Our target is a phosphotyrosine protein phosphatase I domain-containing protein from a Cytophagaceae bacterium.

Here is its sequence: MKKNILIVCDNNTLYSKLAEAYFKKYAGHWKNIFSAGINIDSVLVSETLKVILAEDNLESTIDYTLKSVKEYNLNSFDYIIALTEQSFNDLKKELPEDRIILVNIETIRGQKMNSLESINDKIKLELFEFVKKGPIKRWLELN

And here is the starting nanobody, numbered sequentially like the target: EVQLVESGGGLVQAGGSLRLSCVASGIIISNYAMAWYRQPPGNERDWVATIYRSRMKYADSVKGRFTVSRDNAKNTLYLQMNSLEPEDTATYYCWDIGNQIWGQGTLVTVSS

Structure prediction before any mutation:
Amino acid sequence: MKKNILIVCDNNTLYSKLAEAYFKKYAGHWKNIFSAGINIDSVLVSETLKVILAEDNLESTIDYTLKSVKEYNLNSFDYIIALTEQSFNDLKKELPEDRIILVNIETIRGQKMNSLESINDKIKLELFEFVKKGPIKRWLELN
Amino acid sequence: EVQLVESGGGLVQAGGSLRLSCVASGIIISNYAMAWYRQPPGNERDWVATIYRSRMKYADSVKGRFTVSRDNAKNTLYLQMNSLEPEDTATYYCWDIGNQIWGQGTLVTVSS
Repeated sequence: MKKNILIVCDNNTLYSKLAEAYFKKYAGHWKNIFSAGINIDSVLVSETLKVILAEDNLESTIDYTLKSVKEYNLNSFDYIIALTEQSFNDLKKELPEDRIILVNIETIRGQKMNSLESINDKIKLELFEFVKKGPIKRWLELN
Repeated sequence: EVQLVESGGGLVQAGGSLRLSCVASGIIISNYAMAWYRQPPGNERDWVATIYRSRMKYADSVKGRFTVSRDNAKNTLYLQMNSLEPEDTATYYCWDIGNQIWGQGTLVTVSS
């Protein structure tokens, strides 16, 4: 049975959608990948996100509709990945800490991340460290 | 600290041309997707164009008339606007999606 993974950021506009697209490309055969935001904003980013994803031929891999965590049954996910301290803290209000994996994309050792590529690389690396065997290992080998 | 400063707006007659500039500091714009948006008077901001790496995309309303580009050595984003029409009247903003930072905008007024 395929594992269900939810990727969460403060808003479902850029980073959680990017993470969803990359994970679907490399693990979507073995995993069900979803993304959501703690809040839904009216930021008009979908056209820019399509341009970013087109560089890797991923623009058709995701649903560009913004999704709130409130639209999901959070207990139905095998893994929940929070991309920021804020989203992690908000999720802790609803779930035990051991159900949530923090992958902080805002900093590396207190320094702000400086490019989209470095953020995507951190997401890939942290998932590999969390899932040391199986389909995620195959995904990392393709990079 | 990331800052984006737009310039090059002004008053132009229909059919004319303008080039907008957006000078960035605190980031290297080639590491990010950069975009132009515009806000017509009394309306919401509309997407105009995006550049990421070698790929550019335009709103249908400006395709063929506007060109987005950048000069990496000057860390500057450009919007070349040709065949301007009164409907292009708006405040134009550059935007850095990675840091979710807006500039202060530059006003373009196209007179008939």

Every structure and binding effect is computed rather than measured, so any of them could be mistaken.

We begin in the binder's CDR3 with Gly98 to Leu. The glycine's backbone hydrogen-bonds to target Tyr15. If you make this mutation, predicted binding goes up. The hydrogen bond is gone, but the leucine rests against target Leu14, Tyr15, Ser115 and Ile119, probably covering greasy surface that glycine leaves bare. Leu98 joins the running best.

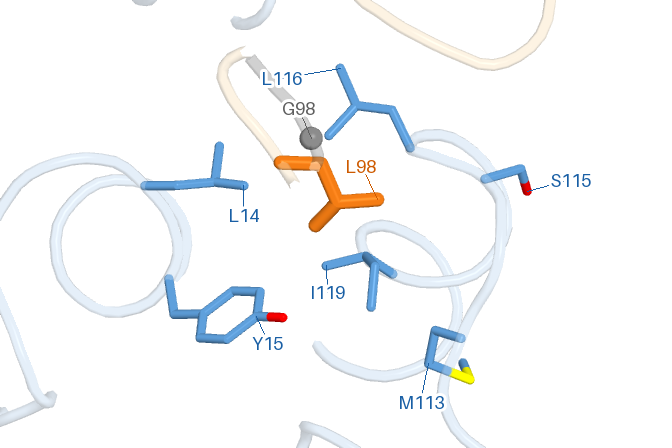
Gly98 to Leu, with the old residue in gray, the new one in orange and target residues, including Leu14, Tyr15, Ser115 and Ile119, in blue. In every panel, a dashed line is a polar contact in that particular model; some don't hold up in repeat predictions, and the text doesn't count them.

Now it is Tyr32 to Asp, in CDR1, that is being evaluated. The tyrosine lies against target Asn114 and hydrogen-bonds to its backbone. The variant is predicted to bind more tightly than the running best. Yet the aspartate only grazes target Leu116, and while binder Trp95 gains target Thr48, binder Leu98 loses target Leu14 and Tyr15. These contacts don't explain the gain, but we keep Asp32.

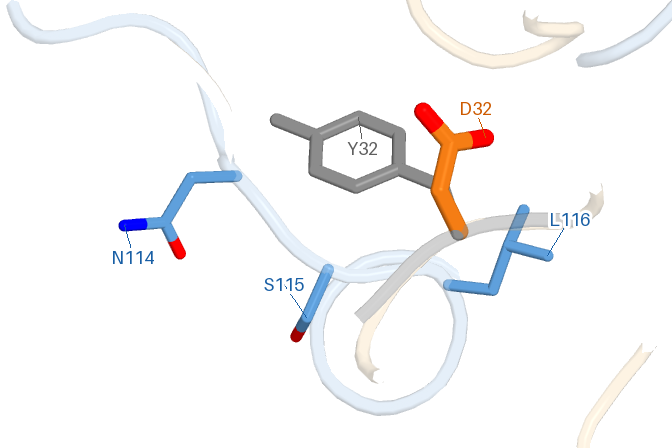
Tyr32 to Asp, beside target Asn114, Ser115 and Leu116.

Back in CDR3, Ile97 nestles among target Leu14, Thr48, Leu49, Ile52 and Leu116. With Ile97 to Glu installed, we get an inferior binder in the prediction. The glutamate hydrogen-bonds to target Ser46 and Thr48 but gives up Leu49, Ile52 and Leu116. Burying a charge among hydrocarbons is costly, and the new bonds apparently don't pay for it.

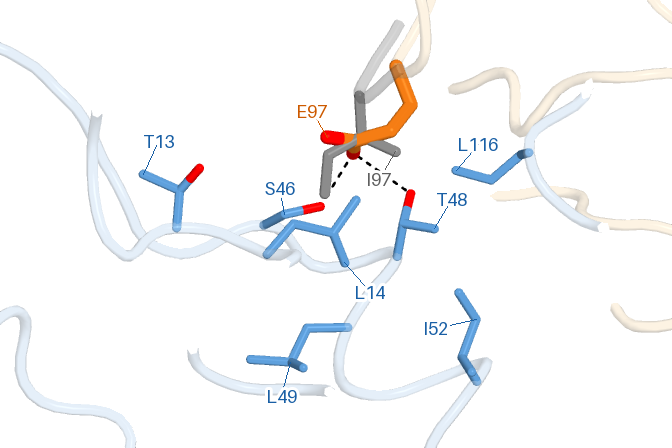
Ile97 to Glu, among target Leu14, Ser46, Thr48, Leu49, Ile52 and Leu116.

Binder Lys57, in CDR2, forms a salt bridge with target Glu47 and leans on Val51. If you mutate Lys57 to Gly, computed binding stays about where it is. The bridge disappears, and the glycine hardly reaches Val51. Salt bridges exposed to water often add little, which may be the case here. The running best keeps its lysine.

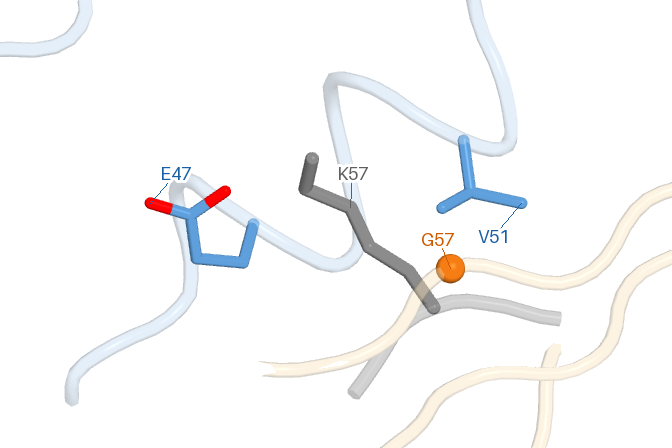
Lys57 to Gly, near target Glu47 and Val51.

Next up is Asn31 to Asp, in CDR1. The asparagine touches target Ser115, and its backbone hydrogen-bonds to that of target Leu116. This variant is a looser binder than the running best, by prediction. Both contacts survive, so they offer no explanation. Perhaps a second negative charge is unwelcome beside the binder's own Asp32.

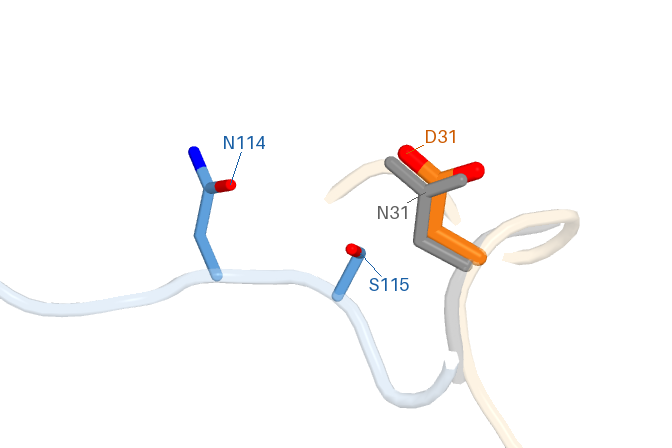
Asn31 to Asp, beside target Asn114 and Ser115.

Here are two CDR3 mutations together, Leu98 to Phe and Gln100 to Asn. The leucine currently contacts target Ser115, and the glutamine hydrogen-bonds to target Thr13. With both installed, the binder is expected to be far inferior. It shifts on the target. The phenylalanine reaches target Leu14, Tyr15, Leu18, Ile52, Ile119 and Asn120, while the asparagine merely brushes target Arg109. The Thr13 bond goes, as does binder Asn31's backbone bond to target Leu116. The new packing may cost the binder its original fit, though we can't divide the blame between the mutations.

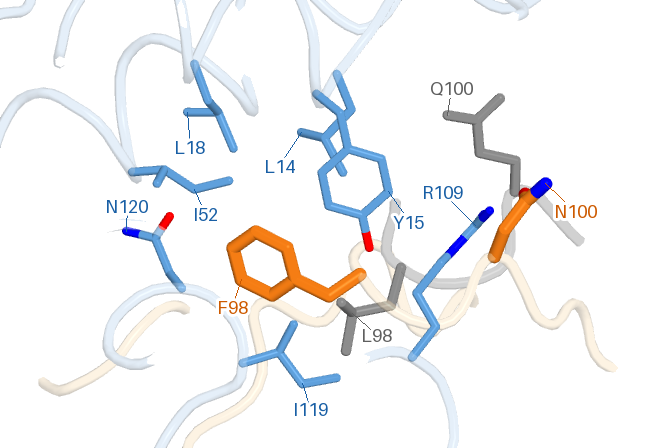
Leu98 to Phe and Gln100 to Asn, with target Leu14, Tyr15, Leu18, Ile52, Arg109, Ile119 and Asn120.

Take Gln100 to Leu on its own, again replacing the side chain that bonds to target Thr13. If you make this mutation, predicted binding drops steeply. The leucine settles against target Tyr15 and Ile105 as the binder moves, and binder Asn31 and Tyr37 lose their bonds to the target's backbone. Glutamine's reach and polar tip may together help hold the binder in register.

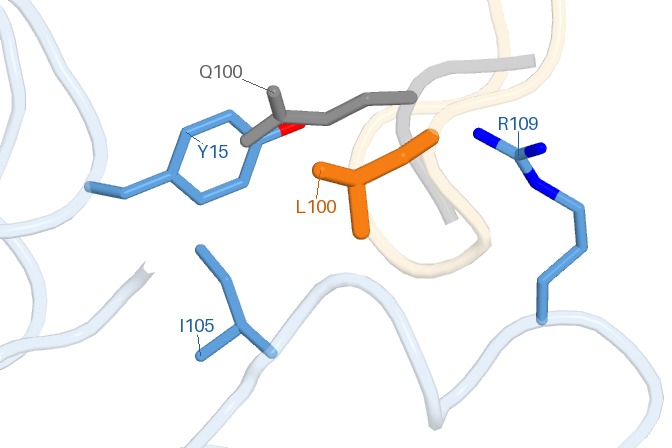
Gln100 to Leu, with the old binder laid onto the new pose, near target Tyr15, Ile105 and Arg109.

Now we evaluate Asp32 to Lys, at a CDR1 position that scarcely touches target Leu116. The result is a much looser binder in the model. The lysine takes up contact with target Ser115, while binder Asn31 loses both Ser115 and its backbone bond to Leu116. The long, positive side chain seems to displace its neighbor.

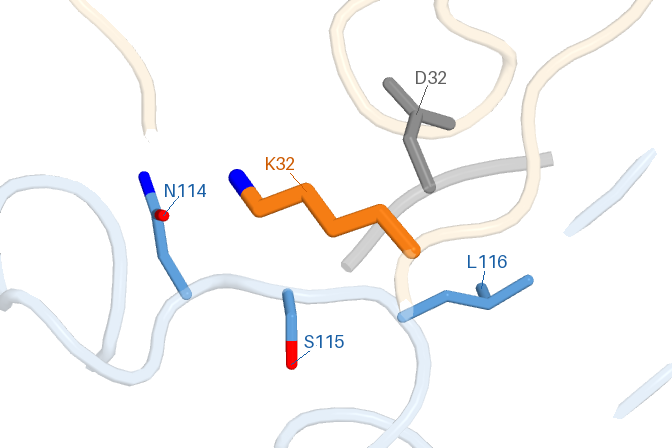
Asp32 to Lys, beside target Asn114, Ser115 and Leu116.

Another pair is Ala35 to Val, in CDR1, and Ile97 to Met, in CDR3. The alanine just skims target Thr48, and the isoleucine sits in the patch around target Leu14, Leu49 and Ile52. With these installed, the prediction is a superior binder. The valine now packs against Thr48. The methionine holds target Leu14, Thr48, Leu49 and Ile52, and trades Leu116 for Val45. Better filling of this largely nonpolar surface is a plausible reason, although neither mutation is tested alone. Both enter the running best.

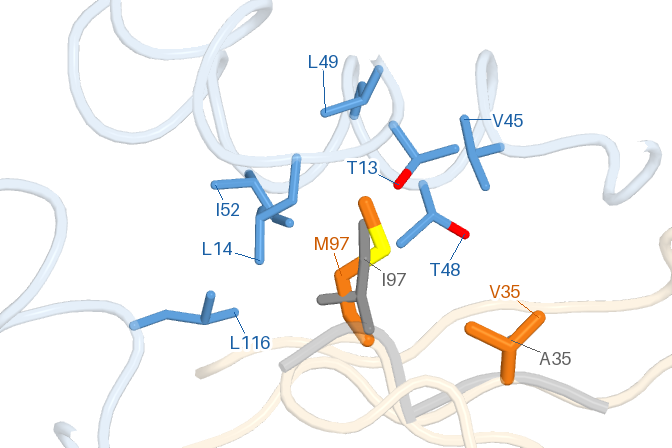
Ala35 to Val and Ile97 to Met, among target Leu14, Val45, Thr48, Leu49, Ile52 and Leu116.

Return to binder Asp32, still in only glancing contact with target Leu116. If you mutate Asp32 to Asn, predicted binding holds roughly steady. The asparagine makes the same faint contact. So negative charge looks dispensable, and what Asp and Asn may offer over Tyr and Lys is compactness. Asp32 stays.

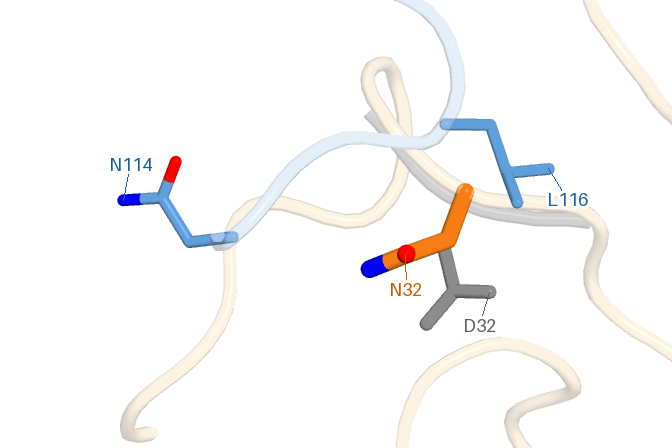
Asp32 to Asn, near target Asn114 and Leu116.

This time it is Met97 to His under evaluation. The methionine spans target Leu14, Val45, Thr48, Leu49 and Ile52. The variant is computed to bind far more loosely than the running best. Of those partners, histidine keeps only Leu14 and Thr48, and binder Tyr37 and Trp95 lose target Val43. As with glutamate, a polar group seems a poor match for this oily patch.

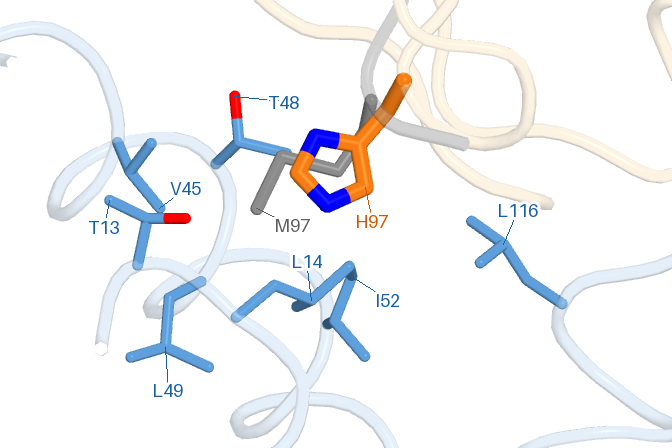
Met97 to His, among target Leu14, Val45, Thr48, Leu49 and Ile52.

Binder Asn31 still contacts target Ser115 and bonds, backbone to backbone, with Leu116. With Asn31 to Gln installed, we have an essentially equivalent binder in the prediction. Both contacts persist, although binder Arg53 loses a salt bridge to target Glu117. A backbone bond needs no particular side chain, and either neutral amide appears to serve. We stay with Asn31.

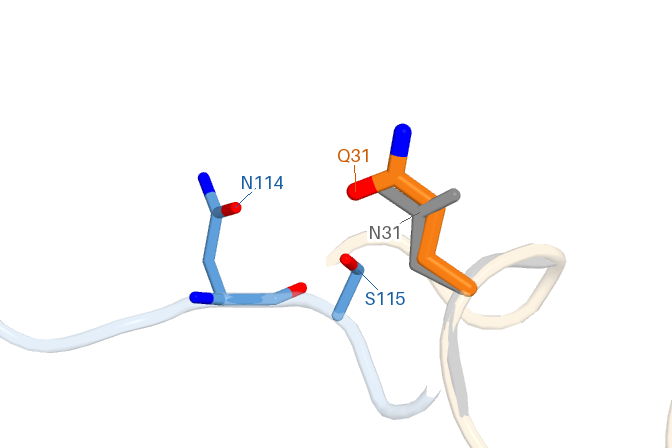
Asn31 to Gln, beside target Asn114 and Ser115.

Further along CDR1, Ala33 rests on target Ile52. If you mutate Ala33 to Ile, modelled binding falls sharply. The isoleucine adds target Thr48 and Leu116, but binder Val35 loses Thr48, and binder Arg55 loses its bond to the backbone of target Ala54. The extra bulk probably props the surfaces apart where alanine already fits.

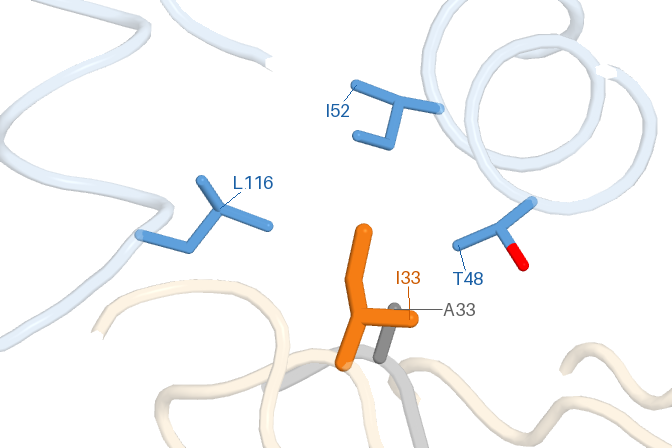
Ala33 to Ile, against target Thr48, Ile52 and Leu116.

In CDR2, it is Tyr52 to Leu that we evaluate. The tyrosine lies across target Ile52, Glu55 and Leu116. This variant is expected to be a much looser binder than the running best. Leucine keeps target Ile52 and picks up Val51, but lets go of Glu55 and Leu116. Being hydrophobic seems insufficient here, and the ring's breadth and reach probably matter.

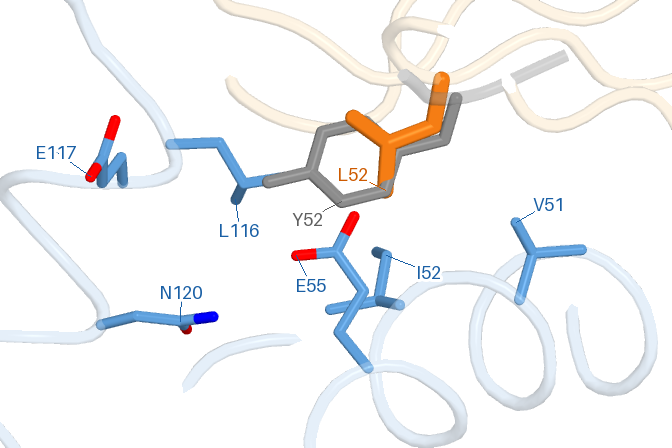
Tyr52 to Leu, with target Val51, Ile52, Glu55 and Leu116.

Binder Leu98 now lies along target Asn114, Ser115 and Leu116. With Leu98 to Tyr installed, the binder is predicted to be inferior. The tyrosine turns instead to target Tyr15, Ile119 and Ile123, and hydrogen-bonds to Asn120. Meanwhile binder Asn31 and Tyr52 both lose target Leu116. As in the variant carrying phenylalanine, a ring here may find new partners at the expense of established ones.

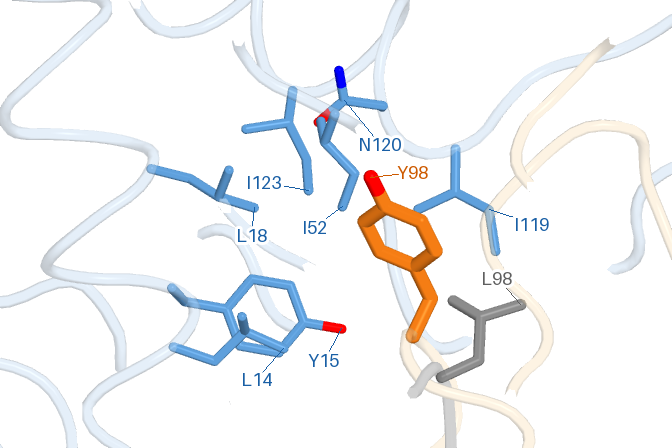
Leu98 to Tyr, among target Tyr15, Ile119, Asn120 and Ile123.

Consider Tyr52 to Arg, again replacing the binder's ring over target Ile52, Glu55 and Leu116. If you make this mutation, predicted binding goes down a long way. No reliable bound arrangement emerges, so we have no new contacts to read. Arginine could in principle pair with Glu55, but it presumably cannot replace the ring against the nonpolar residues.

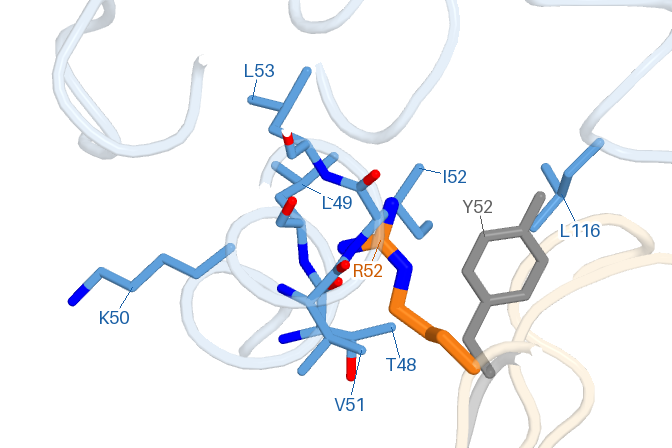
Tyr52 to Arg, with the variant laid onto the earlier design's pose, near target Val51, Ile52 and Leu116.

Now it is Tyr52 to Arg together with Leu98 to Tyr. Both original residues touch target Leu116, the tyrosine alongside Ile52 and Glu55, the leucine alongside Asn114 and Ser115. The variant is computed to be far looser than the running best. Again the binder cannot be placed with confidence. Each mutation is unfavorable alone, and there is no sign that one rescues the other.

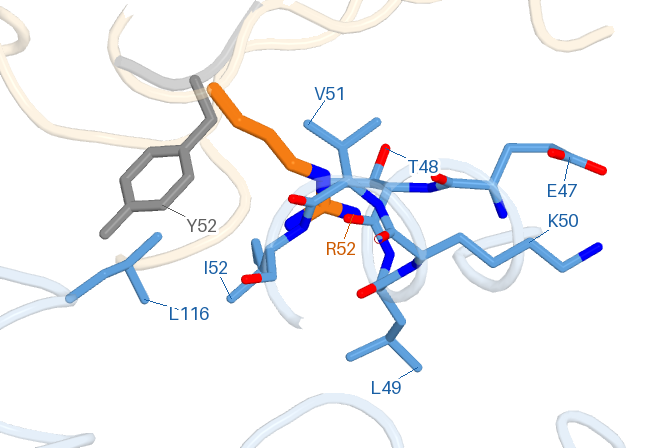
Tyr52 to Arg in the double variant, laid onto the earlier design's pose, near target Thr48, Val51, Ile52 and Leu116.

So the overall best design carries Tyr32 to Asp, Ala35 to Val, Ile97 to Met and Gly98 to Leu. It is predicted to bind far better than the start, with a confidently modelled interface.

Here is its sequence: EVQLVESGGGLVQAGGSLRLSCVASGIIISNDAMVWYRQPPGNERDWVATIYRSRMKYADSVKGRFTVSRDNAKNTLYLQMNSLEPEDTATYYCWDMLNQIWGQGTLVTVSS

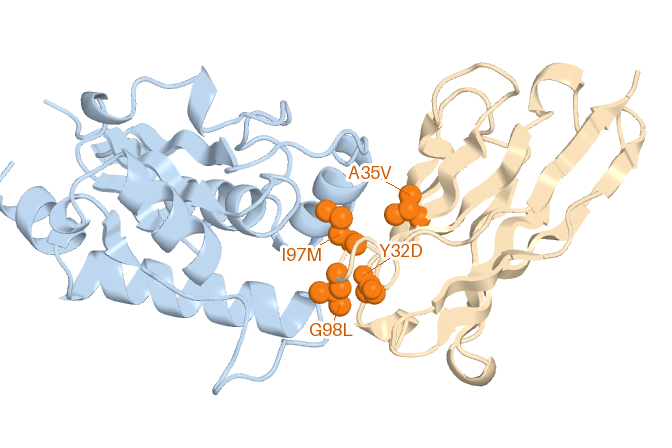
The whole final complex, with the target in pale blue, the binder in pale orange and the side chains that differ from the start as orange spheres.

What does this target want from a binder? The predictions favor nonpolar cover for the helix bearing its Thr48, Leu49 and Ile52, and for its nearby Leu14 and Val45. On the binder, that means a flexible hydrophobic chain like Met97, paired with Val35, along with a small Ala33 and the aromatic Tyr52. Along target Asn114 to Leu116, they favor leucine at binder position 98, a neutral amide at 31 and a compact polar residue at 32.

The favored design also keeps its polar anchors, with binder Gln100 bonded to target Thr13 and binder Asn31 to the backbone of target Leu116. Binder Tyr37, Thr50, Arg53 and Arg55 make further polar contacts, though none is tested by mutation, and the Lys57 salt bridge appears optional.

The things to avoid on the binder, according to the predictions, are polar or charged groups at 97, bulk at 33, aspartate at 31, lysine at 32, a ring at 98, and giving up Tyr52 or Gln100. Above all, they favor filling space without dislodging the contacts already in place.